The target is ADP-ribosylation factor.

Target sequence: MGGFQSVFKRLFSKKEMRILMVGLDAAGKTTILYKLKLGEIVTTIPTIGFNVETVEYKNINFTVWDVGGQDKIRPLWRHYFQNTQGLIFVVDSNDRDRAAEARDELHRMLNEDELRDAVLLIFANKQDLPNAMSAADITDKLGLHSLRQRNWYIQATCATSGEGLYEGLDWLSNQLAKKG

Starting minibinder sequence: SPTLAEQYKESLEQMKEEEPGNKNIDKLVEIGLKAIDKIEKAKSKKEMYKIVRQFEKDVKKFADKLNEDDRELVKLYASVIIVHMKNIVFELSQ

In silico complex, binder last:
């Protein structure tokens, strides 16, 4: 009953699975990570607005960090992207003001060679808010249809309730299981 | 195929190329490579985490002597190295 461990069951027979969860600050990434109840969340050294949280469950490694902001952080992207099989991009569906920033960061990340083969899951989060953009609106705002060579899926979520998380993670797990 | 530790050591060497001529990054990478070697030789998960904590302490002592800009850059690269080290510990503890 507690967490979402069962959605990853198909991956346990595979070699190590590294899933990176990213997005602008305040998109709800930490809330999602806690909601999954996979284990102890470990925060790396707090630095200049750059926090990394990890949780390890069986052969699966989740790493969470904010993408936007500082020019000095972008050289570090490839080092975090190494050995990433799945990328979860979390977007605040109610934050129209930052939708273009989220789009730019997403496409910039997807141009990195280290993510070339990563499966992409978009969580259109905060769908419980009355003025939230729909998943279809987010698809357009993020330019997802232009990703013709990328395996991607978008899922509306409310991280605080957990709604949508299973469906999105089930899709991701199925895609990761097929890659091997 | 290369082990995770081997892949991450190459990642650390690439950091020097990203910051060419930066002696602070060179020193940070040297400290990190030695810590990874110690982790590979460690006999328990507890010992491995002690090595990670010692690396954090060594980096803080080193970085605290630097001006603000240099300290910030060192801490940014160190955060990557710490995540790499923890991932190595995770792999070796399976």
């Amino acid at each position: 009953m507690g967490g979402f461990q069962s959605v990853f069951k198909r991956l346990f027979s595979k070699k190590e699975m590294r899933i990176l969860m990213v997005g602008l600050d305040a998109a709800g990434k930490t809330t999602i990570l806690y909601k999954l109840k996979l284990g102890e969340i470990v925060t790396t050294i707090p630095t200049i607005g750059f926090n990394v949280e990890t949780v390890e469950y069986k052969n699966i490694n989740f790493t969470v960090w904010d993408v936007g902001g500082q020019d000095k952080i972008r050289p570090l992207w490839r080092h975090y992207f190494q050995n990433t099989q799945g990328l979860i991009f979390v977007v605040d569906s109610n934050d129209r003001d930052r939708a273009a920033e989220a789009r730019d960061e997403l496409h910039r990340m997807l141009n990195e060679d280290e993510l070339r083969d990563a499966v992409l899951l978009i969580f259109a989060n905060k769908q419980d808010l009355p003025n939230a953009m729909s998943a279809a609106d987010i698809t357009d705002k993020l330019g997802l249809h232009s990703l013709r060579q990328r395996n991607w899926y978008i899922q509306a979520t409310c991280a605080t309730s957990g709604e949508g998380l299973y469906e999105g993670l089930d899709w991701l797990s199925n895609q990761l299981a097929k890659k091997g | 195929s290369p082990t995770l530790a081997e892949q991450y050591k190459e990642s650390l060497e690439q950091m020097k190329e990203e910051e060419p001529g930066n002696k602070n990054i060179d020193k940070l990478v040297e400290i990190g490579l030695k810590a990874i070697d110690k982790i590979e030789k460690a006999k328990s998960k507890k010992e491995m985490y002690k090595i990670v904590r010692q690396f954090e302490k060594d980096v803080k002592k080193f970085a605290d002597k630097l001006n603000e800009d240099d300290r910030e850059l060192v801490k940014l690269y160190a955060s990557v190295i710490i995540v790499h080290m923890k991932n190595i510990v995770f792999e070796l503890s399976q």

Every structure and binding outcome here is predicted by computation, and none is measured.

Round 1. In the starting design, the first parent, binder Ile82 rests against target Thr44 and Ile45, and binder Lys86 against target Val42. Is predicted binding worse or better with I82R and K86R?

Result: Worse, so the parent stays. Arg82 and Arg86 hydrogen-bond to the target backbone at Val52 and Val42, respectively. These bonds may not repay the loss of isoleucine's nonpolar contacts and the cost of drawing charged groups out of water.

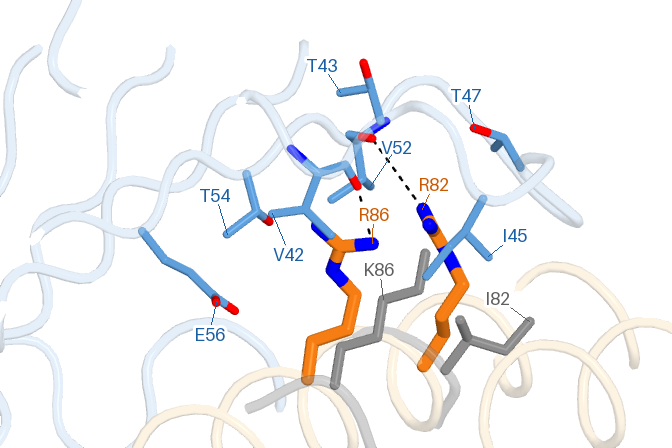
I82R and K86R near target Val42, Ile45 and Val52, with old side chains gray, new ones orange and target residues blue. These views use one predicted model apiece and draw its polar contacts as dashes; the description keeps to bonds found in a majority of the models.

Round 2. Binder Glu18 hydrogen-bonds to target His79, while binder Val80 nestles among target Leu76, His79 and Tyr80. Where is the E18Q and V80R variant predicted to land relative to the parent?

Result: Far below it, with no reliable placement on the target. A long, charged arginine probably suits this largely nonpolar patch poorly, though E18Q may share the blame.

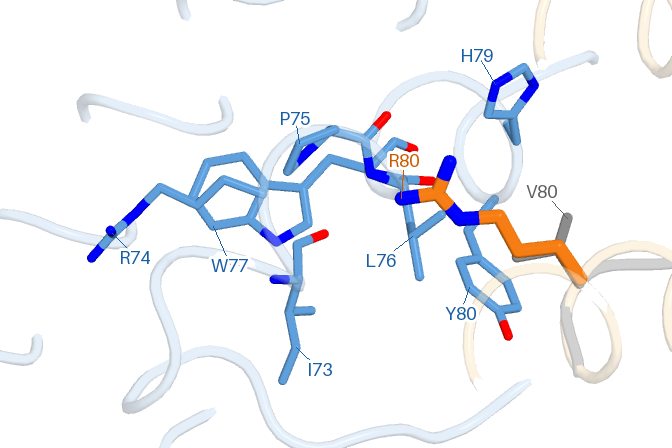
V80R laid onto the parent's pose, beside target Leu76, His79 and Tyr80.

Round 3. On the binder's first helix, Ser11 hydrogen-bonds to target His79 and Gln14 just grazes it. Do S11V and Q14E impair predicted binding?

Result: No, they improve it, and both carry forward. Val11 lies against the histidine, while Glu14 stays marginal. Binder Glu72 gains a salt bridge to target Lys72, and binder His84 a hydrogen bond to the backbone of target His79, although contacts with target Thr44 and Ile45 thin out. A nonpolar neighbor may suit the histidine ring, but neither edit is tested alone.

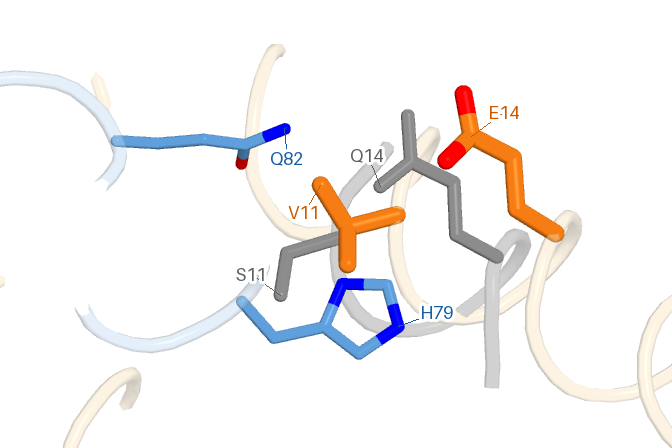
S11V and Q14E beside target His79 and Gln82.

Round 4. On the binder's fourth helix, Asp70 has no lasting target contact, whereas Phe90 sits among target Glu16, Glu56 and the stretch from Lys58 to Asn61. Would D70Q and F90E make the binder better?

Result: Probably not; it looks far worse in the prediction, which finds no dependable bound arrangement. The likely cause is trading a broad aromatic contact for a negative charge near two target glutamates.

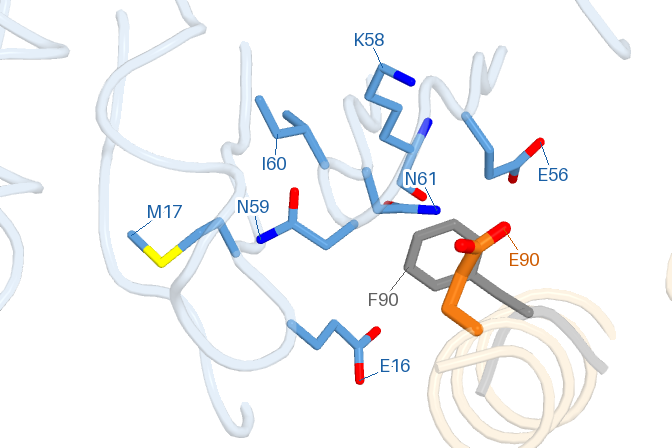
F90E with target Glu16, Glu56, Asn59 and Asn61.

Round 5. Binder Lys86 leans on target Thr54, one helical turn from binder Phe90 and its site by target Glu16 and Glu56. Do K86M and F90E reduce the binder's predicted affinity?

Result: Yes, sharply, and again the complex cannot be modelled with confidence. F90E is common to both setbacks, which points toward the lost ring without clearing K86M.

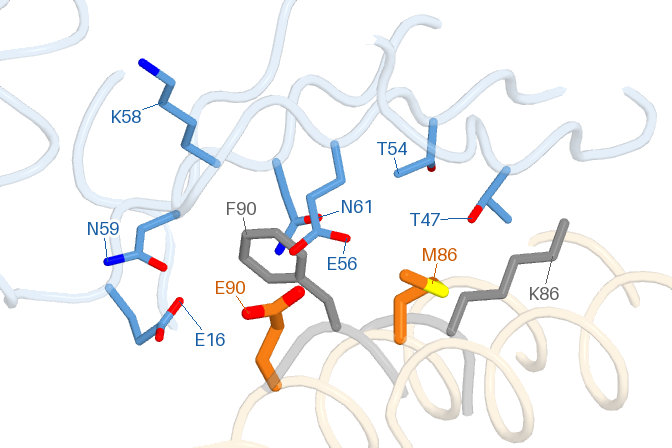
K86M and F90E near target Glu16, Thr54 and Glu56.

Round 6. Binder Asn87 touches target Arg18 and hydrogen-bonds to target Asn61; Ala63, on the binder's third helix, makes no consistent contact. Is predicted binding worse or better with A63V and N87E?

Result: Much worse. Glu87 forms a salt bridge with target Arg18, but the Asn61 bond disappears, as does the bridge from binder Glu72 to target Lys72. Glutamate may be too long to serve both Arg18 and Asn61. Val63 remains off the interface, though it could disturb the binder's own fold.

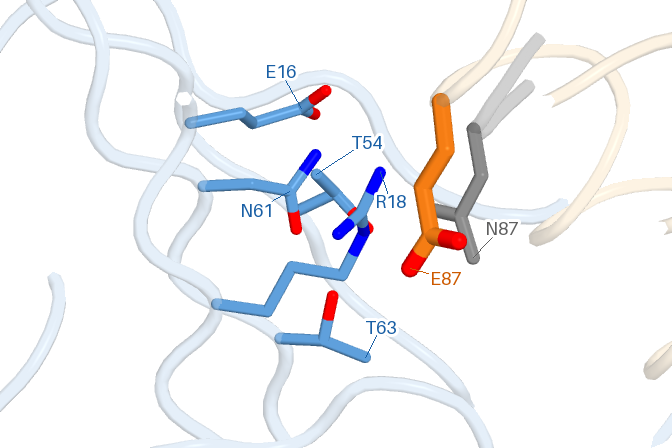
N87E beside target Arg18, Asn61 and Thr63.

Round 7. Binder Met15 only brushes target His79, and binder Leu76 presses against target Phe50 and Lys72. Where is the M15F and L76G variant predicted to land relative to the parent?

Result: Above it, making this the new parent. Phe15 settles against target His79, Gly76 skims target Ile73, Leu76 and Tyr80, and binder Asp69 gains a salt bridge to target Lys72. Binder Gln7, Val11 and Val80 give up some contact. The ring may cover the histidine better, or removing leucine may ease the helix's fit; the pair cannot separate these explanations.

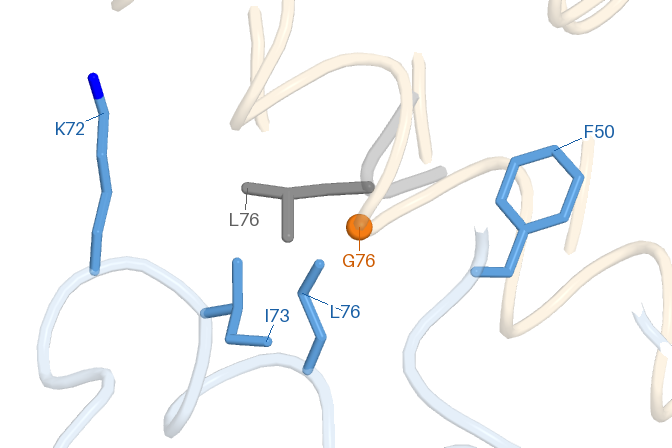
L76G with target Phe50, Lys72, Ile73 and Leu76.

Round 8. Binder Phe15 meets target His79, while binder Lys86 now touches target Ile45 and Thr54 and hydrogen-bonds to target Thr47 and the Ile45 backbone. Do F15L and K86L impair predicted binding?

Result: Yes, severely. Leu15 still reaches the histidine and Leu86 contacts target Thr43 and Thr54, but a leucine side chain cannot replace lysine's hydrogen bonds. Binder His84 also loses its bond to the target backbone. These polar losses plausibly contribute, as may the missing ring.

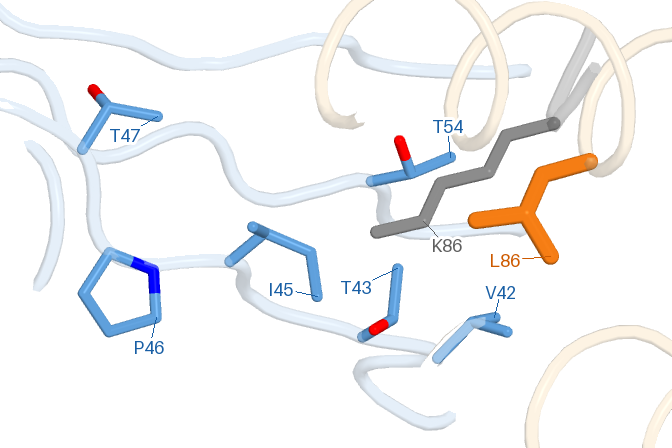
K86L among target Thr43, Ile45, Thr47 and Thr54.

Round 9. Binder Lys75 lies along target Phe50 and hydrogen-bonds to the backbone of target Gly49; binder Val80 contacts target His79 and Tyr80. Would K75G and V80I make the binder better?

Result: Probably not; predicted binding looks worse. Ile80 adds contact with target Leu76, but Gly75 hardly reaches target Ile48 and Phe50. Losing lysine's interactions, perhaps with some loosening of the helix, seems to outweigh the gain.

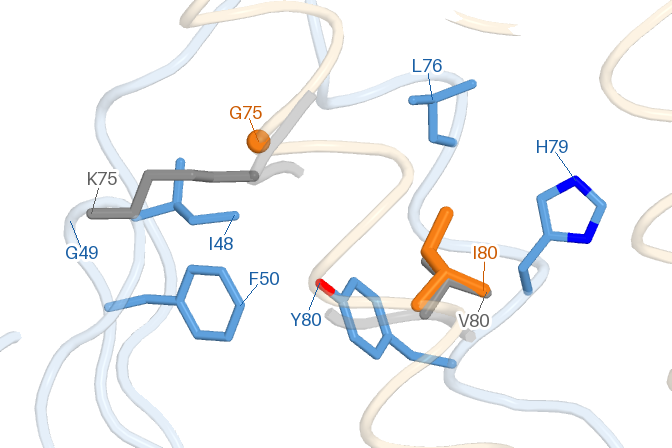
K75G and V80I near target Gly49, Phe50, Leu76 and Tyr80.

Round 10. Binder Ser79 hydrogen-bonds to target Asn51, and binder Phe90 is framed by target Glu16, Glu56, Asn59, Ile60 and Asn61. Do S79Q and F90E reduce the computed affinity?

Result: Yes, they reduce it. Gln79 exchanges the hydrogen bond for contact with target Phe50 and Val52. Glu90 keeps only target Glu56 from the ring's partners, bringing like charges together. Repulsion and lost surface contact would fit all three F90E variants.

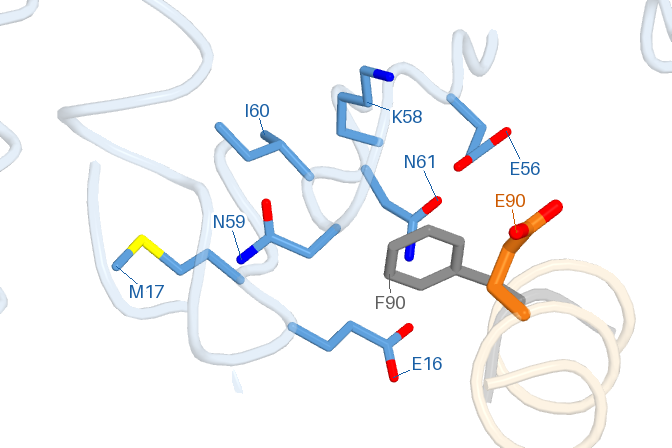
F90E beside target Glu56, Asn59, Ile60 and Asn61.

Round 11. Binder Asp69 forms a salt bridge with target Lys72, and binder Gly76 lightly touches target Ile73, Leu76 and Tyr80. Is predicted binding worse or better with D69Y and G76F?

Result: Far worse. Phe76 engages those three residues plus target Trp77, yet Tyr69 finds no stable partner. The lost salt bridge may matter more than the added nonpolar contact, or bulk at binder position 76 may itself be unwelcome.

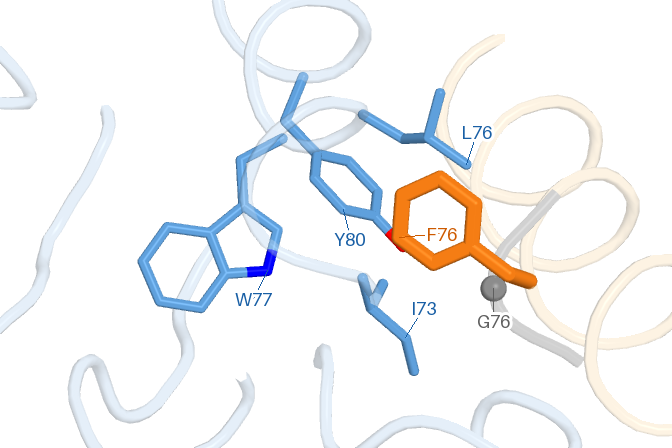
G76F with target Ile73, Leu76, Trp77 and Tyr80.

Round 12. Binder His84 hydrogen-bonds to the backbone of target His79, and binder Asn87 to target Asn61. Where is the H84Y and N87D variant predicted to land relative to the parent?

Result: Above it, and both edits are kept. Tyr84 preserves the backbone bond and rests against target His79 and Gln82, while binder Tyr8 gains a hydrogen bond to target Asn83. Asp87 forms a salt bridge with target Arg18 and, unlike glutamate earlier, retains Asn61. The shorter acid seems to fit better, although tyrosine may share the credit.

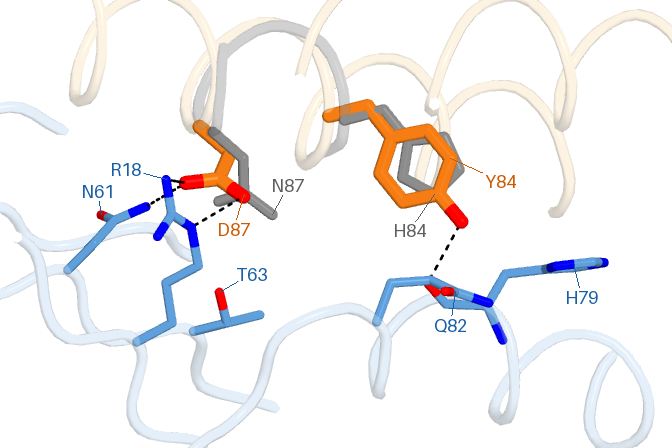
H84Y and N87D near target Arg18, Asn61, His79 and Gln82.

Round 13. Binder Gln7 is in faint contact with target Asn83, while binder Val83 tucks against target Val52, Thr63 and Tyr80. Do Q7N and V83F impair predicted binding?

Result: Yes, greatly. Asn7 has no regular partner, and Phe83 keeps target Thr63 and Tyr80 but loses Val52. The binder shifts, gaining contacts with target Ile45 and Lys58 while giving up others with Phe50, Thr54 and Lys72. The ring is probably too large for valine's niche.

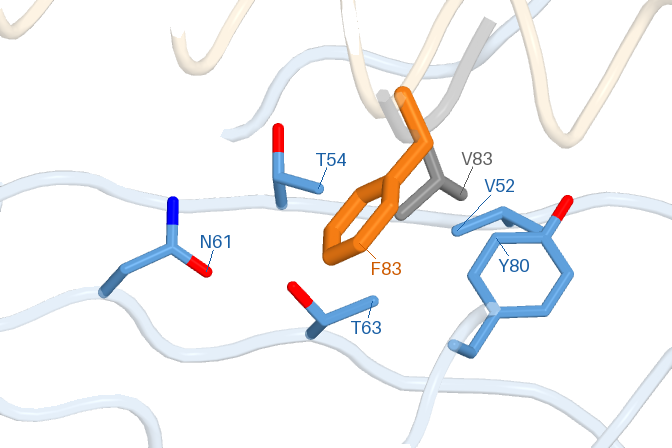
V83F among target Val52, Asn61, Thr63 and Tyr80.

Round 14. Binder Arg71 makes no sustained target contact, and the parent's Val83 still meets target Val52, Thr63 and Tyr80. Would R71K and V83F make the binder better?

Result: Probably not; the modelled binding looks worse. Phe83 again misses target Val52, and binder Lys75 and Lys86 come away from target Phe50 and Thr54, respectively. A new hydrogen bond from the backbone of binder Val80 to target Tyr80 apparently does not compensate.

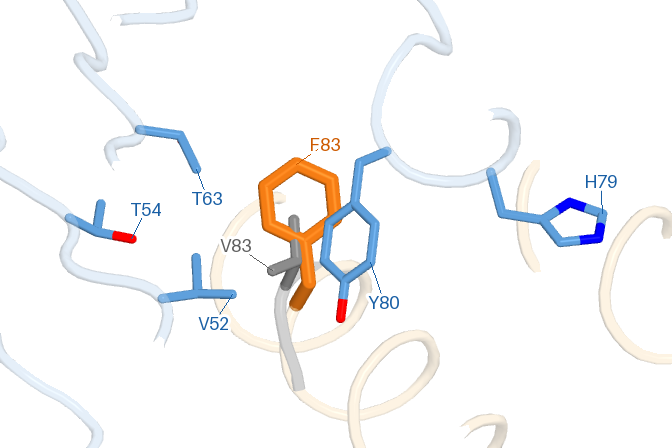
V83F beside target Val52, Thr63, His79 and Tyr80.

Round 15. Binder Lys43 lies in a loop with no persistent target contact, while binder Val83 faces target Val52, Thr63 and Tyr80. Do K43P and V83F reduce the expected affinity?

Result: Yes, they lower it. Pro43 stays clear of the target, and the previous round's contact changes recur. Three setbacks with different companion edits make V83F the likely cause.

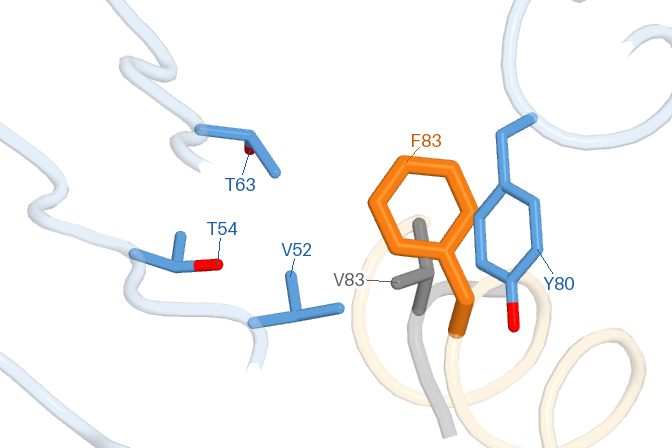
V83F with target Val52, Thr54, Thr63 and Tyr80.

Round 16. Binder Ser79 now just grazes target Phe50 and Tyr80, and binder Glu91 sits against the like-charged target Glu16. Is predicted binding worse or better with S79L and E91S?

Result: Worse, so the parent stands. Leu79 contacts target Phe50, Val52 and Tyr80, and Ser91 hydrogen-bonds to target Glu16. These attractive contacts do not explain the decline. Binder Lys75 and Lys86 again lose target Phe50 and Thr54, hinting that extra bulk unsettles the helix's fit.

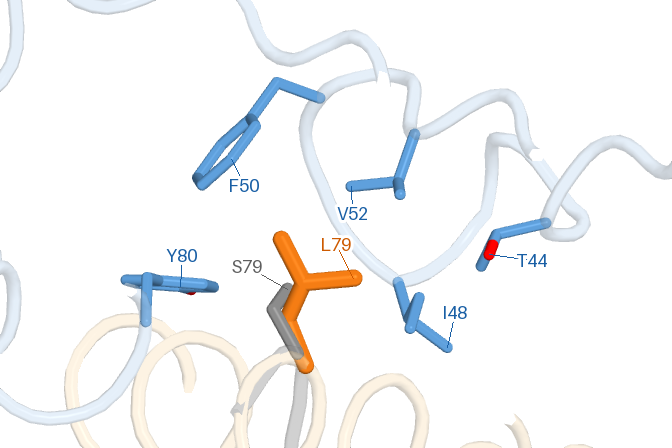
S79L near target Phe50, Val52 and Tyr80.

The best design comes from round 12 and carries S11V, Q14E, M15F, L76G, H84Y and N87D. It is predicted to bind far better than the start, with a confidently modelled interface.

Final sequence: SPTLAEQYKEVLEEFKEEEPGNKNIDKLVEIGLKAIDKIEKAKSKKEMYKIVRQFEKDVKKFADKLNEDDRELVKGYASVIIVYMKDIVFELSQ

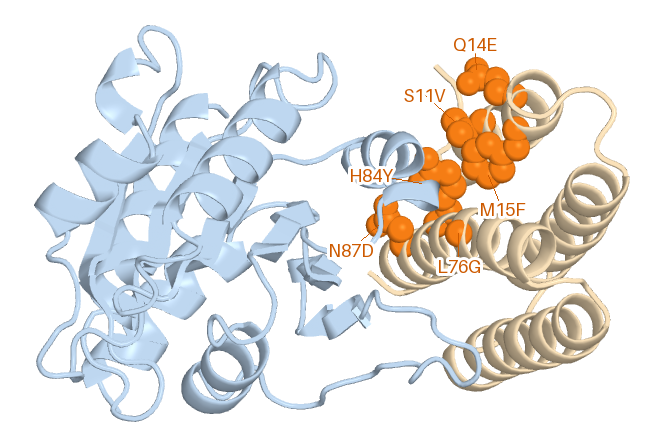
The final complex, with the target pale blue, the binder pale orange and side chains that differ from the start as orange spheres.

What does this target want from a binder? The predictions favor a closely fitted fourth helix supported by the first, though paired edits leave individual contributions uncertain. At the center, they favor compact binder residues: Gly76, Ser79, Val80 against target His79 and Tyr80, and Val83 against target Val52, Thr63 and Tyr80. Aromatic rings suit the flanks, with binder Phe15 and Tyr84 at target His79, and binder Phe90 beside target Asn59, Ile60 and Asn61.

The favored polar groups have both suitable charge and suitable reach. Binder Asp69 and Glu72 pair with target Lys72, binder Glu18 with target Arg78 and His79, and binder Asp87 with target Arg18 and Asn61. Binder Lys75 and Lys86 are best kept, lying along target Phe50 and Thr54, respectively.

The predictions disfavor variants with arginine at binder position 80 or 82, glutamate at 87 or 90, phenylalanine at 76 or 83, or a larger side chain at 79, even when these bring new contacts.